# Designing a nanobody against interleukin-15

The target is interleukin-15 from Marmota monax: NWEDVRKDLQKIENLIQSLHMDATLYTESDVHPRCKVTAMNCFLLELEVISHESRDGDIEETVKNLILLANSSLSSNGNITESGCKVCEELEEKNITEFLESFKHIVQMFINPP

Starting nanobody, numbered sequentially along its chain: EVQLVESGGGLVQPGGSLTLSCAASGSSYSPYYMAWYRQAPGKKRELVAGISLFGLIIYMDSVKGRFTISRDNAKNSVYLQMNSLRAEDTAVYYCAARAVSRSKASDRYDYWGQGTLVTVSS

None of these binders has been made or tested, so every structure and binding effect is a prediction.

## Trial 1

What does S103N + K104A + A105M do at CDR3 positions that have no steady contact with the target?

Computed binding stays about level, and the starting design remains the current lead. Met105 rests against target Met21 and Glu53, and new backbone hydrogen bonds form elsewhere. Losing the binder's Tyr37 hydrogen bond and Arg98 salt bridge may cancel these gains.

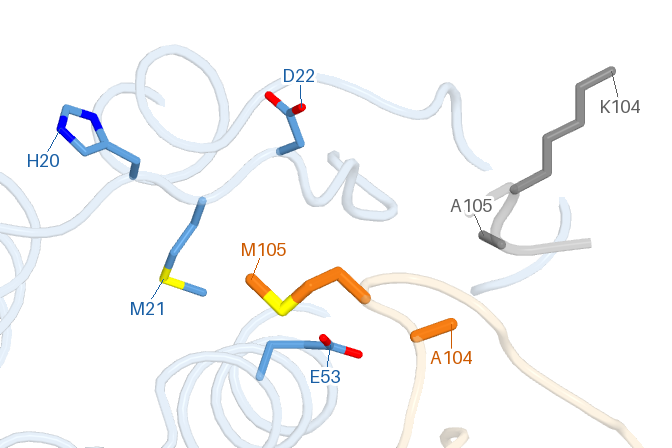
A105M and K104A (old side chains gray, new orange) near target Met21 and Glu53 (blue), with the old binder overlaid on the new pose. Throughout, dashed lines are the polar contacts of just the one model drawn; only those that persist from model to model count as bonds in the text.

## Trial 2

Binder Ile58 touches target Asn41, while Arg108 engages target Thr24, Glu46 and Val49. How does I58Q + A105N + R108T fare?

Computed binding goes down. The binder shifts, and although Asn105 hydrogen-bonds to target Thr24 and Glu93, Gln58 and Thr108 make only glancing contacts. The lost salt bridges to target Glu46 may contribute.

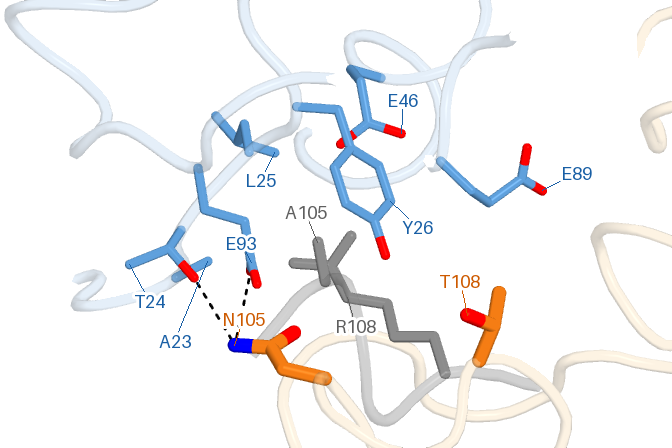
R108T and A105N near target Thr24, Tyr26, Glu46 and Glu93.

## Trial 3

In CDR3, Val100 lies against target His52 and Glu53, while the binder's Ser30 and Ala105 lack steady partners. What follows from S30I + V100I + A105P?

Computed binding goes up, making this the current lead. Ile100 also reaches target Val49, while Ile30 and Pro105 graze the surface. The binder's backbone gains hydrogen bonds to target Asn71 and His52. Fuller packing and a proline-stiffened loop could both help.

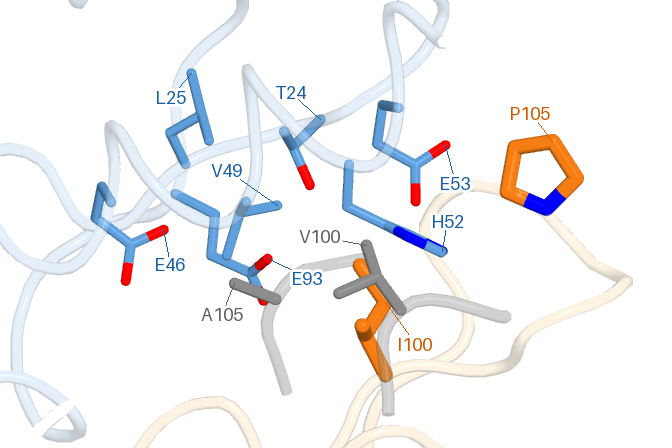
V100I and A105P near target Val49, His52 and Glu53.

## Trial 4

Binder Tyr33 covers target Leu45, Arg98 pairs with target Glu89, and the Ser106 backbone bonds to target Glu53. What does Y33I + R98Y + S106Y do?

Computed binding goes down sharply, with no reliable placement of the binder. Lost charge pairing, altered packing or crowding in CDR3 could each be responsible.

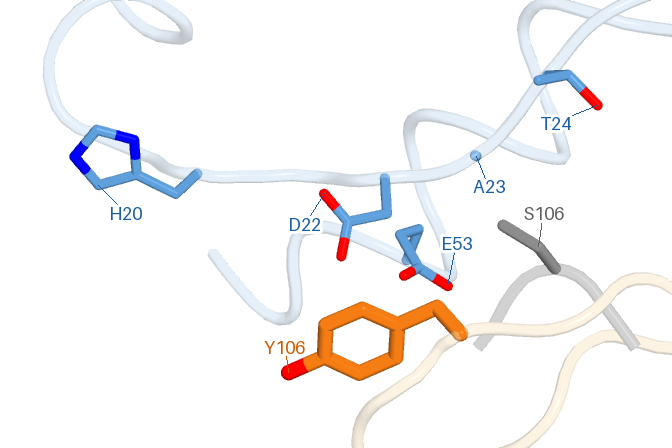
S106Y near target His20, Asp22, Thr24 and Glu53.

## Trial 5

Phe54 in CDR2 nestles among target Glu48, Ser51, Val63, Lys64 and Ile67, while Ile57 brushes target Asn71. How does F54R + I57Y compare?

It sends computed binding far down, and the pose becomes uncertain. A charged arginine probably suits this partly hydrophobic pocket poorly, though the new tyrosine may share the blame.

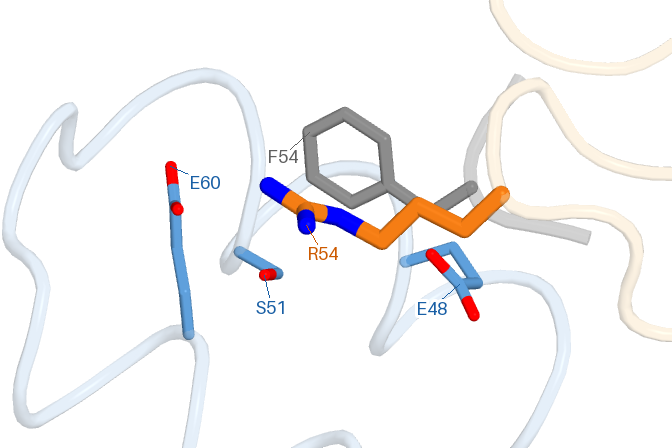
F54R near target Glu48, Ser51 and Glu60, with the old binder overlaid on the new pose.

## Trial 6

Binder Arg108 hydrogen-bonds to the target's Thr24 backbone, touches its Tyr26 and Val49, and forms salt bridges with its Glu46 and Glu93. Ile58 still meets target Asn41. What happens with I58L + R108K?

Computed binding goes down steeply, leaving no trustworthy pose. Lysine keeps the charge but lacks arginine's broad hydrogen-bonding tip, a plausible cause that cannot be separated from I58L.

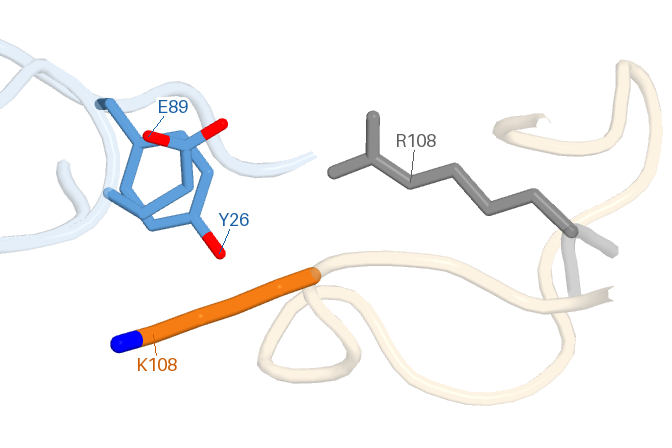
R108K near target Tyr26 and Glu89, with the old binder overlaid on the new pose.

## Trial 7

With Arg108 making those same contacts in the current lead, what does R108H do alone?

This single change takes computed binding far down, and no dependable pose emerges. Histidine, shorter and mostly neutral, probably cannot replace arginine's links to the target's glutamates.

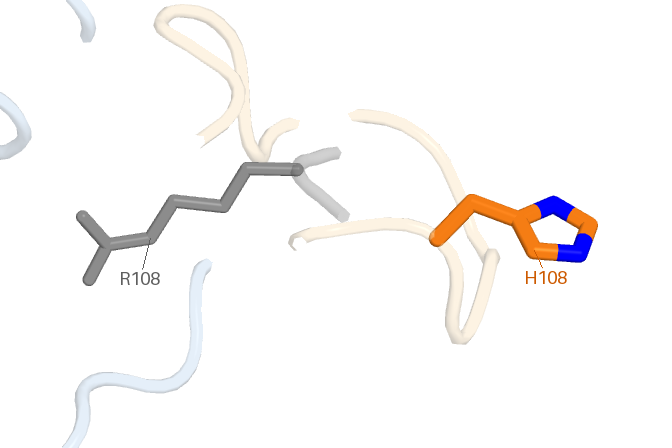
R108H, with the old binder overlaid on the new pose and no target residue close enough to draw.

## Trial 8

Binder Leu53 bonds through its backbone to target Glu48, Ser103 has no steady partner, and Asp110 sits near the like-charged target Glu89. What comes of L53E + S103R + D110R?

Computed binding goes up, and this becomes the current lead. Arg110 forms a salt bridge with target Glu89. Binder Glu53 hydrogen-bonds to target His52, despite lying near the target's negative Glu48, while Arg103 stays free. Either new interaction might contribute.

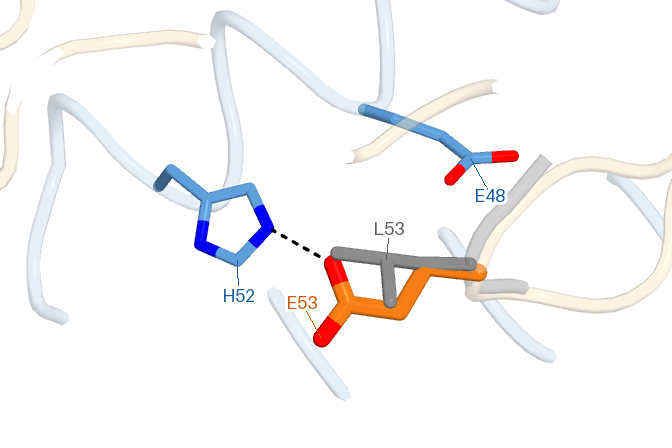
L53E near target Glu48 and His52.

## Trial 9

In CDR1, Pro31 makes no steady contact and Tyr33 rests on target Leu45. What is the effect of P31I + Y33F?

The pair is carried forward, because computed binding goes up. Phe33 still covers target Leu45, Ile31 finds no partner, and Arg108 loses its salt bridge to target Glu93. These contacts do not explain the gain.

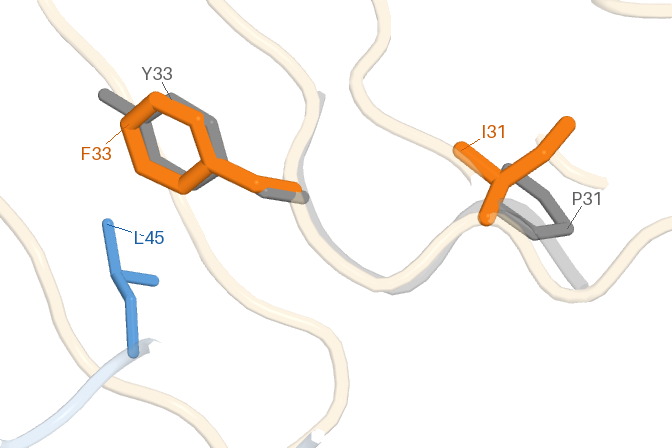
Y33F and P31I, with target Leu45.

## Trial 10

Binder Phe54 fills its pocket, Leu56 lies on target Leu44 and Leu45, and Arg108 pairs with target Glu46. How does F54N + L56F + R108F turn out?

Computed binding goes down by a wide margin, and the binder cannot be placed with confidence. Removing both the pocket's aromatic ring and the arginine's charge is a likely cause, although bulkier Phe56 may also interfere.

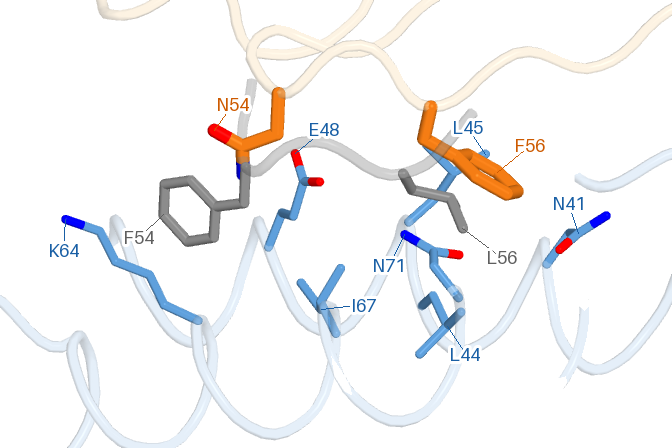
F54N and L56F near target Leu44, Leu45, Glu48 and Ile67.

## Trial 11

Binder Ile100 touches target Val49 and His52, the Arg102 backbone bonds to target Arg55, and Arg110 pairs with target Glu89. What does I100L + R102L + R110D bring?

Computed binding barely moves, so the current lead stands. Leu100 preserves the packing and Leu102 the backbone bond. Asp110 again faces a like charge, suggesting that the salt bridge from trial 8 is dispensable.

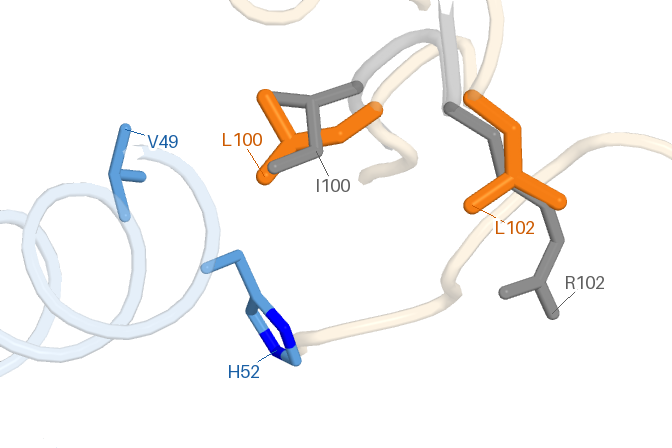
I100L and R102L, with target Val49 and His52.

## Trial 12

Binder Tyr32, Phe33 and Ile58 contact target Val49, Leu45 and Asn41, respectively. What results from Y32A + F33Y + I58Y?

With computed binding roughly unchanged, the current lead stays. Tyr33 keeps its hold on target Leu45, while Ala32 and Tyr58 only skim the surface. New contacts from binder Arg98 to target Leu45 and Glu46 may compensate.

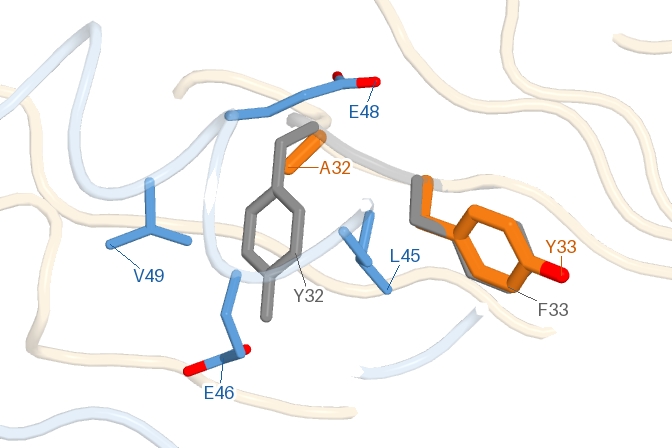
Y32A and F33Y near target Leu45, Glu48 and Val49.

## Trial 13

Binder Ile30 and Glu53 both engage target His52, and Pro105 leans on the target's own Glu53. What happens when I30S + E53L + P105A restores the starting residues?

Computed binding goes down heavily. Ser30 and Leu53 scarcely reach target His52, and Ala105 now lies against target Leu25, Tyr26 and Glu93. A looser grip on that histidine and a rearranged CDR3 plausibly outweigh the new contacts.

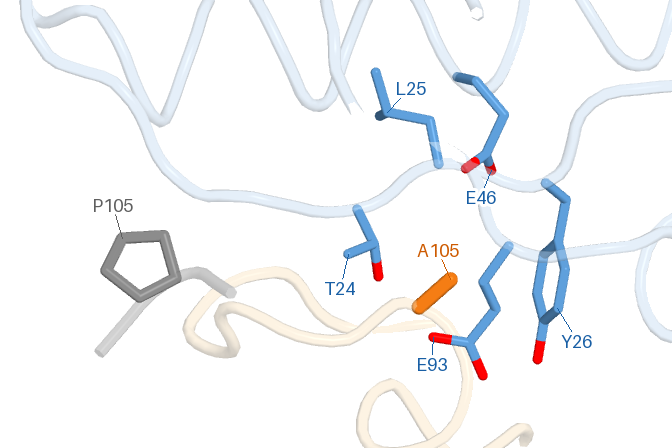
P105A near target Thr24, Leu25, Tyr26 and Glu93, with the old binder overlaid on the new pose.

## Trial 14

Binder Phe33 meets target Leu45, Ile58 meets target Asn41, and Ile100 spans target Val49 and His52. Where does F33W + I58S + I100F take the design?

Computed binding goes down. Trp33 and Phe100 keep the same partners, but Ser58 loses contact, and binder Arg102 and Arg108 lose hydrogen bonds. The larger rings may displace the loops, or serine may be too small.

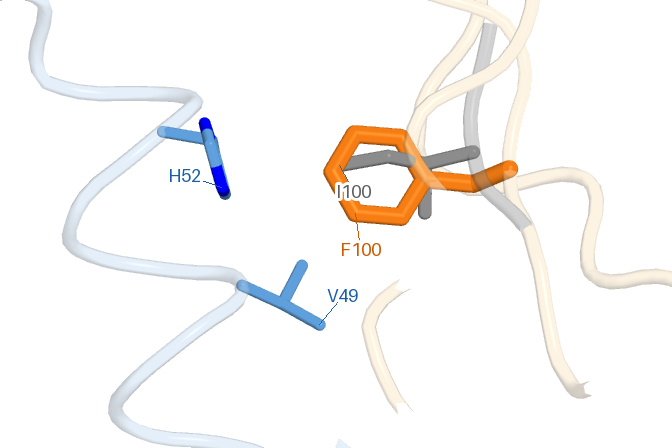
I100F near target Val49 and His52.

## Trial 15

Arg98 in CDR3 forms a salt bridge with target Glu89. What does R98K do?

Computed binding goes up slightly, and the change is kept. Lys98 makes the same salt bridge, so the contacts offer no clear reason for the small gain.

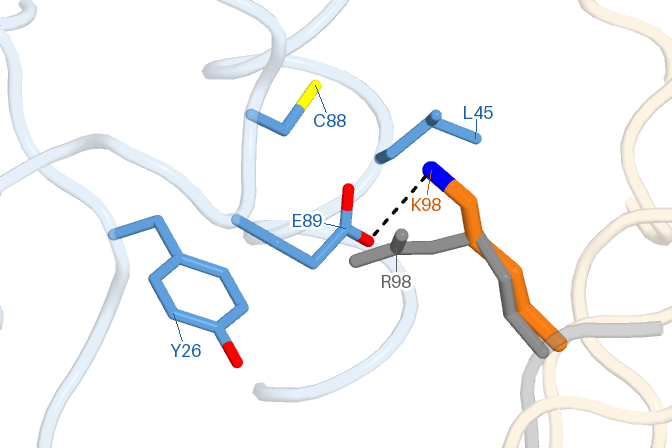
R98K near target Tyr26, Leu45, Cys88 and Glu89.

## What the predictions favor

The best design carries S30I + P31I + Y33F + L53E + R98K + V100I + S103R + A105P + D110R, and its computed binding is far above that of the start.

Its sequence: EVQLVESGGGLVQPGGSLTLSCAASGSSYIIYFMAWYRQAPGKKRELVAGISEFGLIIYMDSVKGRFTISRDNAKNSVYLQMNSLRAEDTAVYYCAAKAISRRKPSDRYRYWGQGTLVTVSS

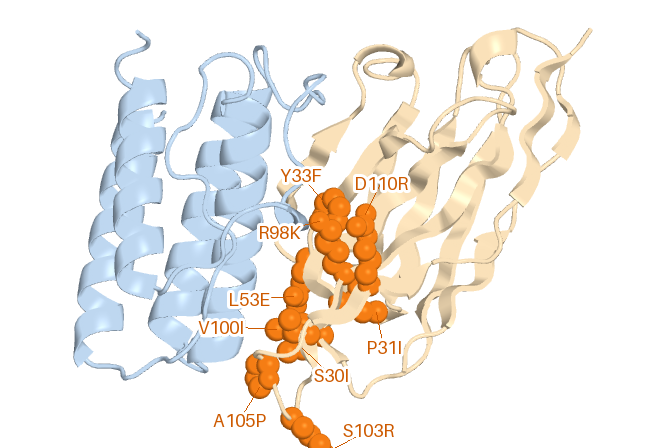
The final complex, with the target pale blue, the binder pale orange and side chains that differ from the start as orange spheres.

The predictions favor hydrophobic packing along the target's helices: binder Phe54 beside target Val63 and Ile67, Leu56 and Phe33 over target Leu45, Ile58 on target Asn41, and isoleucine or leucine at 100 against target Val49 and His52. Binder Ile30, Glu53 and Pro105 are favored as a group around target His52 and Glu53.

Among the charges, the clearest preference is for arginine at 108, reaching target Glu46 and the Thr24 backbone. Lysine or arginine at 98 suits target Glu89, while binder positions 32, 102, 103 and 110 appear more tolerant. The predictions argue against replacing Arg108 and, less firmly because those changes come in combinations, against polar residues at 54 or bulkier rings at 33 and 100.